# Antibody interface changes against a Streptomyces anti-sigma factor antagonist

Target sequence: MSEREPNLDVDVEIRDARTAVLSVAGELDMDTAGRLADHLAEQLGEGRHHLVLDLSALGFMDSSGLNVLIRSVHRAREAGGDLYLAAPNPAVRRILEITGVTTTLPPHDHLAQALAAAGGGR

Starting antibody Fv: VH: EVQLVESGGGLVQPGGSLRLSCAASGFTLSKYVINWVRQAPGKGLEWVSYIGLKSDEIYYADSVKGRFTISRDNAKNSLYLQMNSLRAEDTAVYYCARLGYSDENLELEFHWGQGTLVTVSS VL: DIQLTQSPSSLSASVGDRVTITCQASQDINDSLNWYQQKPGKAPKLLIYDADKLKTGVPSRFSGSGSGTDFTFTISSLQPEDIATYYCQQLYDLSSWTFGGGTKVEIK

The site on this Streptomyces anti-sigma factor antagonist is mostly helical. It has a nonpolar patch formed by L66, I70, I95, I98 and V101, alongside charged residues such as D62, R94 and E97. Binder residues are marked HC (heavy chain) or LC (light chain), and unmarked residues belong to the target. Numbering is sequential along each chain. Every structure, and every gain, loss or tie in binding, is computed rather than measured.

## HC L53F and LC D31K/L94N

In the starting design, HC L53 rests against E97, LC D31 has no steady contact, and LC L94 lies among D62, L66, I95 and T99.

Together, the changes make predicted binding much weaker. The candidate yields no reliable pose, so its contacts are unknown. One plausible cost is placing polar asparagine against the nonpolar L66 and I95.

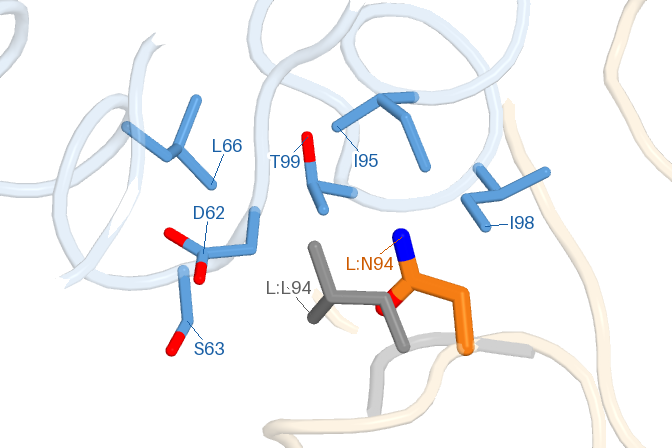
LC L94N is laid onto the earlier pose near D62, L66, I95 and T99, with the old side chain gray, the new one orange and target residues blue. Dashes in these pictures mark polar contacts in a single prediction; the text goes by what most predictions agree on, which may be fewer bonds.

## HC E57D/L99A and LC N30R

HC E57 sits near the like-charged E97, HC L99 in CDR-H3 touches T99, and LC N30 in CDR-L1 touches M30.

This variant shows better predicted binding and becomes the running best. LC R30 keeps the M30 contact and adds a salt bridge to D29, suggesting that a positive charge suits this acidic loop. HC A99 still reaches T99, and HC D57 remains near E97. The contribution of each change is unresolved.

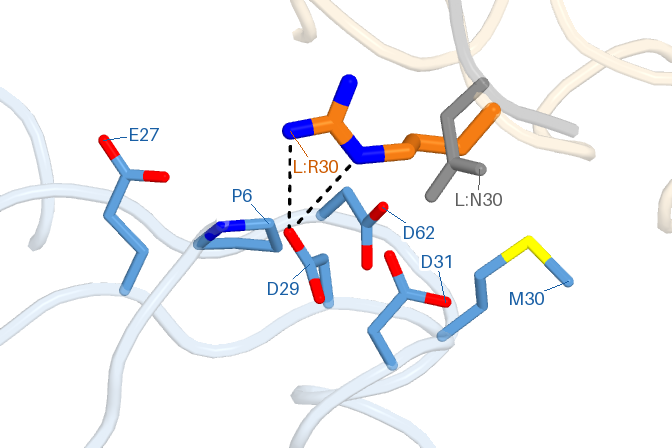
LC N30R is shown near E27, D29 and M30, with the old binder laid onto the new pose.

## HC Y59Q/A99T and LC S32A

HC Y59 lies against R94 and hydrogen-bonds to it. HC A99 touches T99, and LC S32 hydrogen-bonds to D62.

These changes greatly weaken modelled binding to the target. HC Q59 only grazes R94, and LC A32 has no hydroxyl to offer D62, while HC T99 keeps the T99 contact. The lost hydrogen bonds may outweigh new contacts from HC N105 to R71 and from LC L91 to S63.

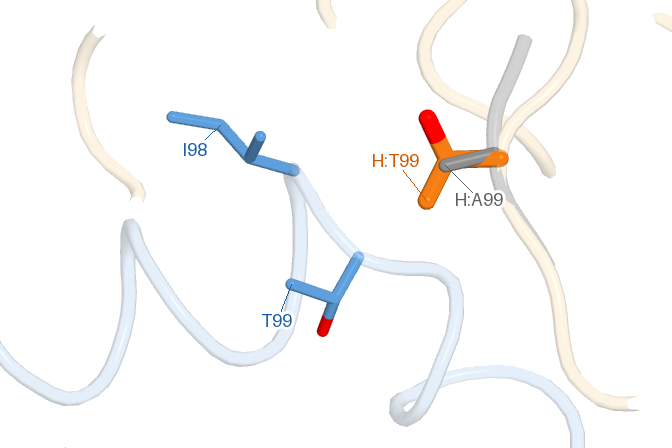
HC A99T is shown beside target I98 and T99.

## HC Y101F/D103E

Both positions are in CDR-H3. HC Y101 contacts L66, I70 and V101 and hydrogen-bonds to N67, whereas HC D103 has no steady partner.

The pair makes predicted binding stronger, and the candidate becomes the running best. The pose shifts. HC F101 lies across S63, L66, N67, I70 and V101 and forms a backbone-to-backbone hydrogen bond with T99. HC E103 contacts I70 and hydrogen-bonds to H74 and T104, probably because glutamate reaches farther than aspartate. HC A99 moves from T99 to I98, and LC R30 loses its salt bridge to D29.

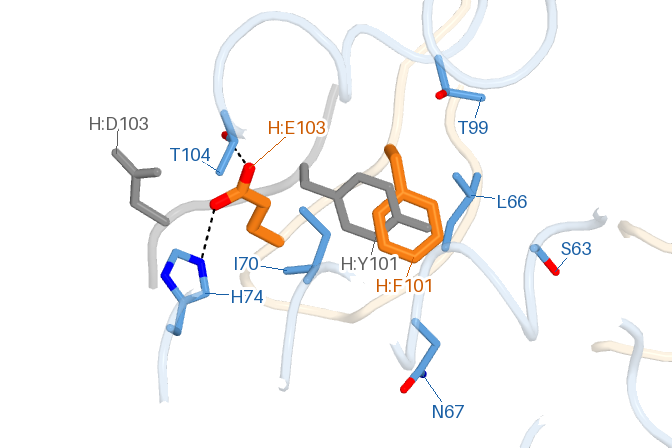
HC Y101F/D103E is shown with S63, L66, N67, I70, H74, T99 and T104.

## HC Y32F and LC R30I/S95N

HC Y32 rests on G100 and T103. LC R30 now contacts F60 and forms a salt bridge with E27, while LC S95 only brushes R94.

The variant shows essentially unchanged predicted binding, so the running best stands. HC F32 keeps the same partners, and LC N95 remains peripheral. LC I30 retains F60 but gives up E27, and HC Y59 loses its packing against R94. The tyrosine hydroxyl and the salt bridge both appear dispensable in this combination.

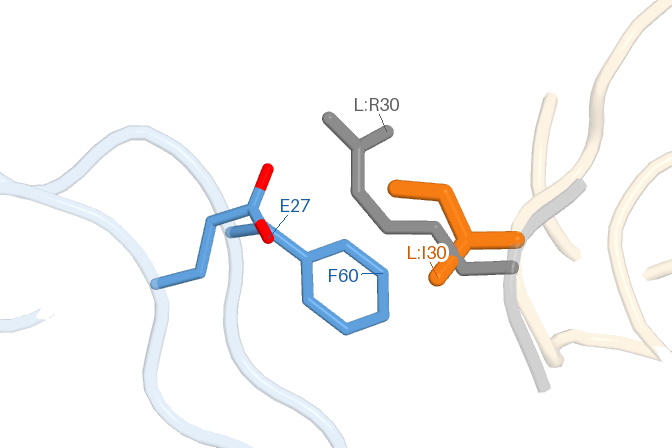
LC R30I is shown beside E27 and F60.

## LC S32R/L94W/S96P

In the current pose, LC S32 makes only slight contact with F60. LC L94 in CDR-L3 lies against R94, I95 and I98, and LC S96 has no steady partner.

The three changes strengthen modelled binding to the target and are carried forward in the running best. LC R32 reaches F60 and D62, and LC W94 extends the leucine's footprint to T99. Larger side chains probably cover these surfaces more fully. LC P96 makes no steady contact, though proline could stiffen the loop. The gain comes despite HC Y59 losing its hold on R94.

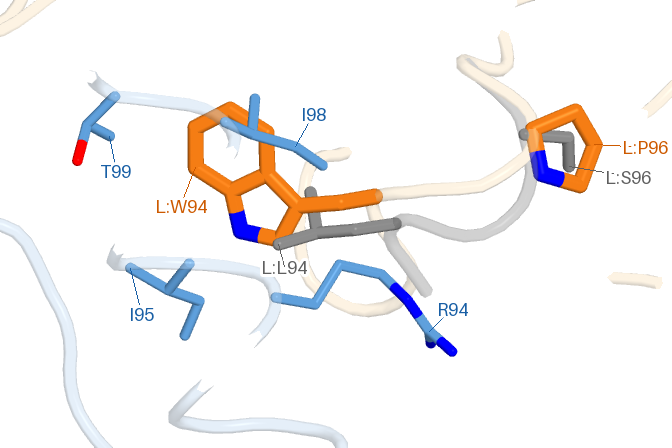
LC L94W/S96P is shown with R94, I95, I98 and T99.

## HC G100I and LC D50H

HC G100 grazes I98 and T99. LC D50 in CDR-L2 sits near the like-charged D62 and hydrogen-bonds to both the side chain and backbone of S63.

The pair makes predicted binding far weaker. LC H50 removes the like-charge pairing but loses the backbone hydrogen bond. HC I100 gains no firm contact, while HC A99 leaves I98 and HC L106 leaves I70. Replacing glycine may disturb CDR-H3, and new polar contacts from LC R30 and LC R32 apparently do not compensate.

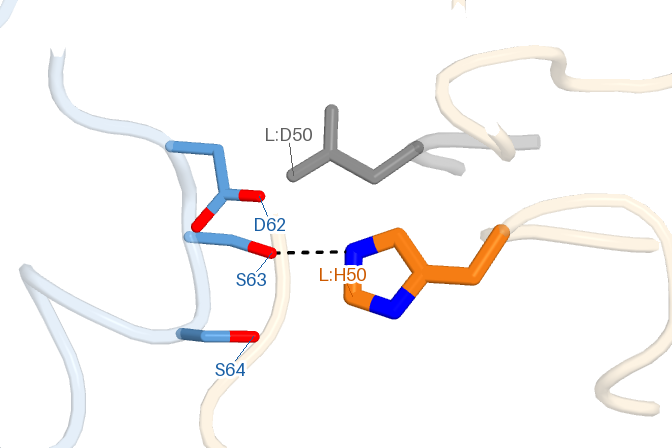
LC D50H is shown beside D62, S63 and S64.

## HC L53D/F101Y

HC L53 in CDR-H2 rests against E97. HC F101 covers L66, N67, I70 and V101, with its backbone bonded to T99.

This variant shows much poorer predicted binding. HC Y101 preserves those contacts and regains the hydrogen bond to N67, whereas HC D53 has no steady partner. Aspartate is the likelier liability, since it trades a packing contact for negative charge near E97. HC L106 also loses N67, and a cost from tyrosine cannot be excluded.

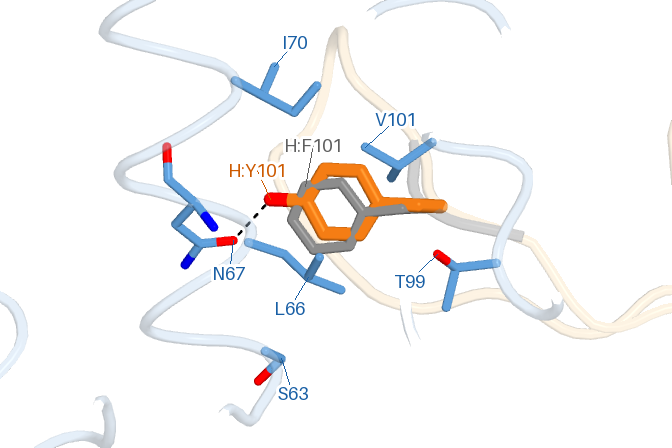
HC F101Y is shown among S63, L66, N67, I70, T99 and V101.

## HC Y32F/Y50N and LC R32D

HC Y32 contacts G100 and T103, HC Y50 skims R94, and LC R32 lies against F60 and D62.

These changes weaken modelled binding to the target. HC F32 adds T99 to its partners, while HC N50 has none. LC D32 loses F60 and places a carboxylate beside D62, a likely source of repulsion. HC F101 also loses V101. Because HC Y32F appeared earlier in a neutral candidate, the other two changes are more suspect.

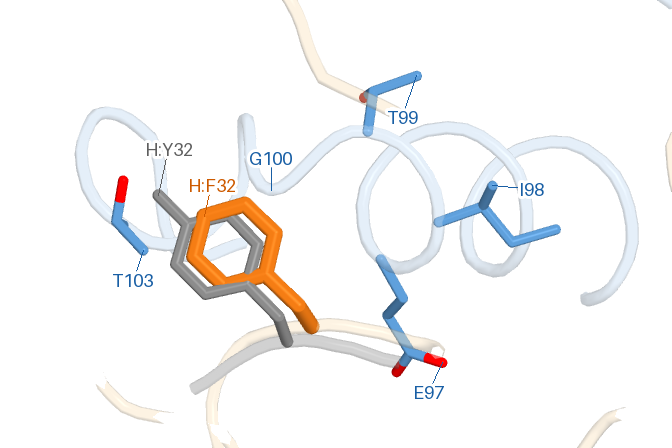
HC Y32F is shown near E97, I98, T99, G100 and T103.

## HC A99H/G100T and LC R30I

HC A99 contacts I98, and HC G100 lightly touches I98 and T99. LC R30 lies against F60 and pairs with E27, close to the like-charged R4.

The combination makes predicted binding much weaker. Neither HC H99 nor HC T100 makes firm contact, and LC I30 keeps only F60. LC R30I was tolerated in an earlier combination, which points toward the CDR-H3 changes. This part of the loop may need small residues to sit against I98.

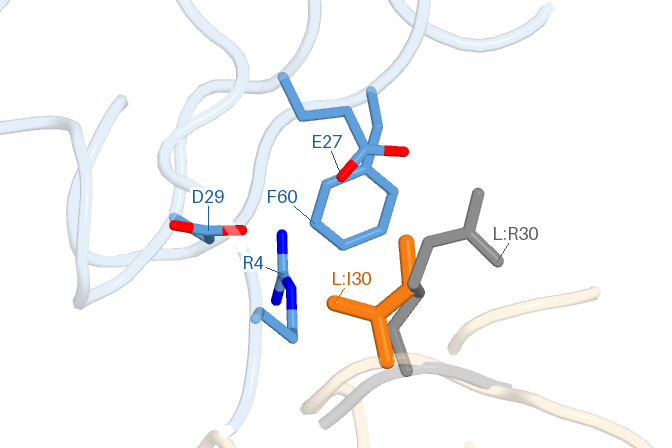
LC R30I is shown with R4, E27, D29 and F60.

## HC A99L/E103R and LC R30D

HC A99 touches I98. HC E103 contacts I70 and hydrogen-bonds to H74 and T104, while LC R30 engages E27 and F60.

The variant shows far poorer predicted binding, and no dependable pose emerges. The two charge reversals offer a possible explanation: arginine cannot accept hydrogen bonds as glutamate does, and aspartate would face the acidic E27. Restoring the original leucine may also conflict with the shifted pose.

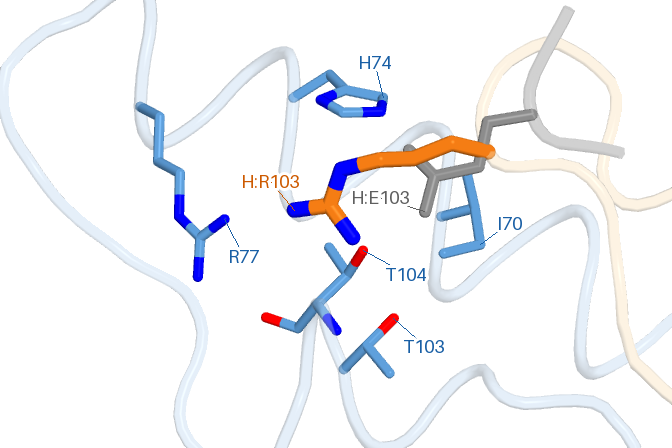
HC E103R is laid onto the earlier pose near I70, H74, R77 and T104.

## HC L108I and LC D31R/D50N

HC L108 contacts S63. LC D31 and LC D50 both lie near the like-charged D62, with the former touching it and the latter hydrogen-bonding to S63.

The changes sharply weaken modelled binding to the target. HC I108 keeps its contact, and LC R31 reaches M30 and forms a salt bridge with target D31. However, LC N50 loses the bond to the S63 backbone, as histidine did, and LC Y49 no longer contacts S63. Anchoring S63 may matter more than relieving charge repulsion.

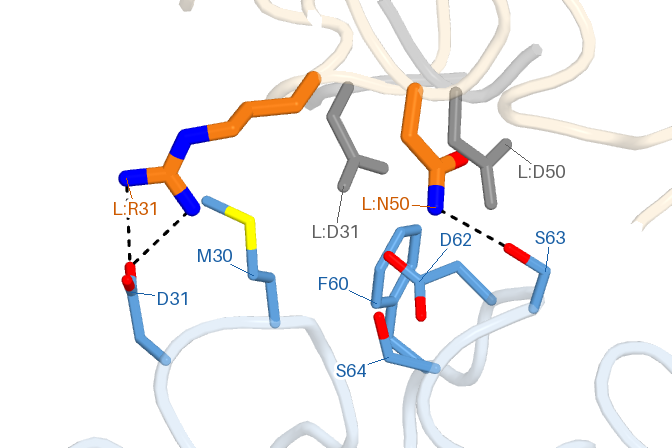
LC D31R/D50N is shown with target M30, D31, F60, D62, S63 and S64.

## HC G100T/E103W and LC D93Y

HC G100 lies at the edge of I98 and T99, HC E103 engages I70, H74 and T104, and LC D93 has no steady contact.

Together, these changes make predicted binding far weaker, and the complex cannot be modelled with confidence. Tryptophan replaces a hydrogen-bonding carboxylate with a bulky ring, and threonine again replaces the flexible glycine. Either could unsettle CDR-H3, while the effect of LC D93Y is unknown.

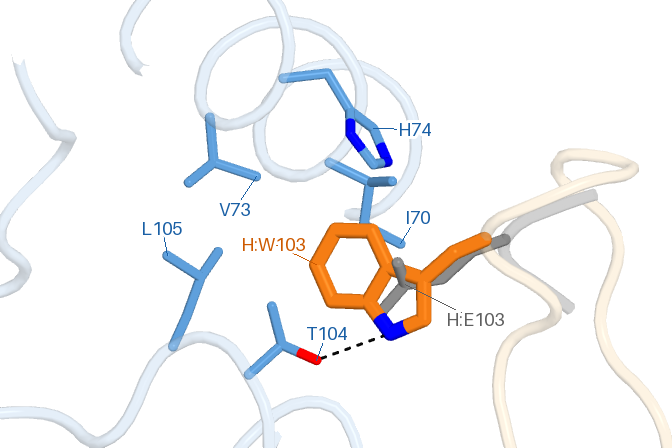
HC E103W is laid onto the earlier pose near I70, V73, H74, T104 and L105.

## HC G100D/L108K and LC R32Q

HC G100 makes marginal contact with I98 and T99, HC L108 touches S63, and LC R32 rests on F60 and D62.

This variant shows poorer predicted binding, with a shifted pose. HC K108 hydrogen-bonds to N67, and LC Q32 hydrogen-bonds to S63 but loses F60. HC D100 makes only glancing contacts. HC A99 trades I98 for T99, HC F101 loses N67, and HC K31 leaves T103. The new polar contacts apparently do not repay the disturbed packing.

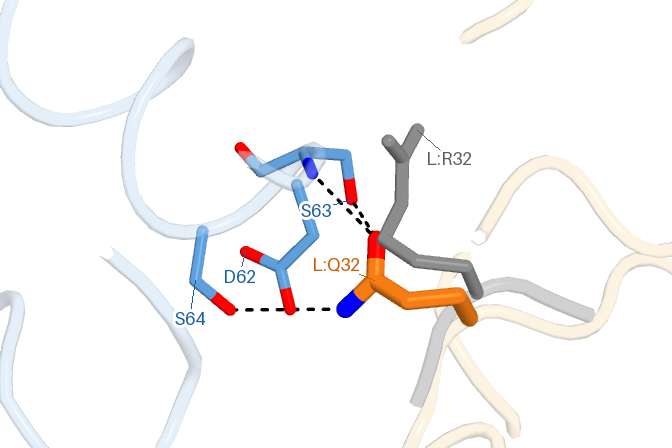
LC R32Q is shown near D62, S63 and S64, with the old binder laid onto the new pose.

## HC L53R and LC K53A/D93L

HC L53 contacts E97. LC K53 brushes M30, S63 and S64, and LC D93 has no steady partner.

These changes greatly weaken modelled binding to the target. Despite its complementary charge, HC R53 forms no salt bridge and only grazes E97 and T102. LC A53 has no steady contact, LC L93 just reaches A91, and HC Y32 loses T103. Leucine's fit against E97 may matter more than charge, though these modest contact changes do not fully explain the drop.

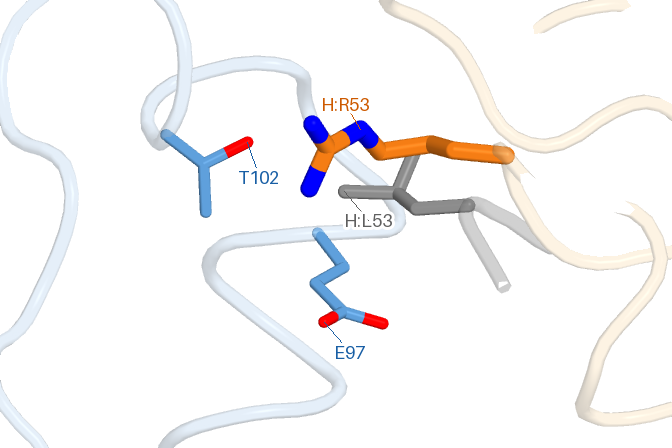
HC L53R is shown beside E97 and T102.

## Final design

The overall best is the sixth candidate, which carries HC E57D/L99A/Y101F/D103E and LC N30R/S32R/L94W/S96P. It is predicted to bind far better than the starting design, and its interface is modelled with confidence.

Final sequence: VH: EVQLVESGGGLVQPGGSLRLSCAASGFTLSKYVINWVRQAPGKGLEWVSYIGLKSDDIYYADSVKGRFTISRDNAKNSLYLQMNSLRAEDTAVYYCARAGFSEENLELEFHWGQGTLVTVSS VL: DIQLTQSPSSLSASVGDRVTITCQASQDIRDRLNWYQQKPGKAPKLLIYDADKLKTGVPSRFSGSGSGTDFTFTISSLQPEDIATYYCQQLYDWSPWTFGGGTKVEIK

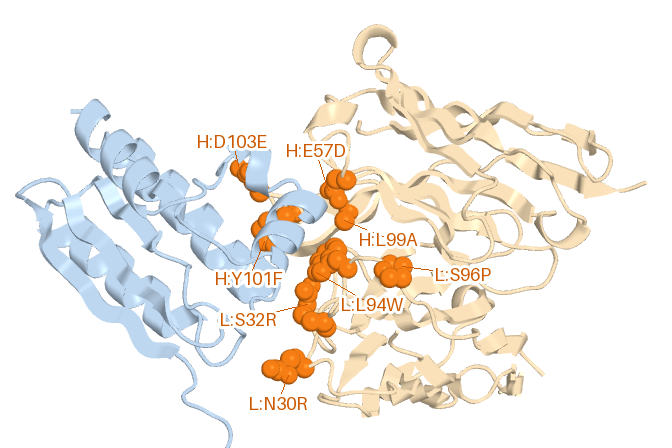
The whole final complex shows the target in pale blue and the binder in pale orange, with side chains that differ from the start as orange spheres.

## What the target wants from a binder

Because every candidate combines changes, these preferences are inferences. The predictions favor aromatic side chains on the helical patch: HC F101 over L66, I70 and V101, and LC W94 over R94, I95, I98 and T99. They also favor glutamate at HC 103, which reaches H74 and T104, and small residues at HC 99 and HC 100 beside I98. At HC 53, leucine against E97 is preferred, as candidates with phenylalanine, aspartate or arginine all fare much worse.

Near F60 and D62, the predictions favor arginine at LC 32, together with aspartate at LC 50 to hold the side chain and backbone of S63. Arginine also suits LC 30 near E27, although isoleucine can be tolerated there.

The predictions argue against added bulk at HC 99 or HC 100, loss of the HC 103 carboxylate, a small polar residue at LC 94, and acidic residues at LC 30 or LC 32. An extra salt bridge or hydrogen bond does not appear to justify disturbing CDR-H3 packing or the anchor on S63.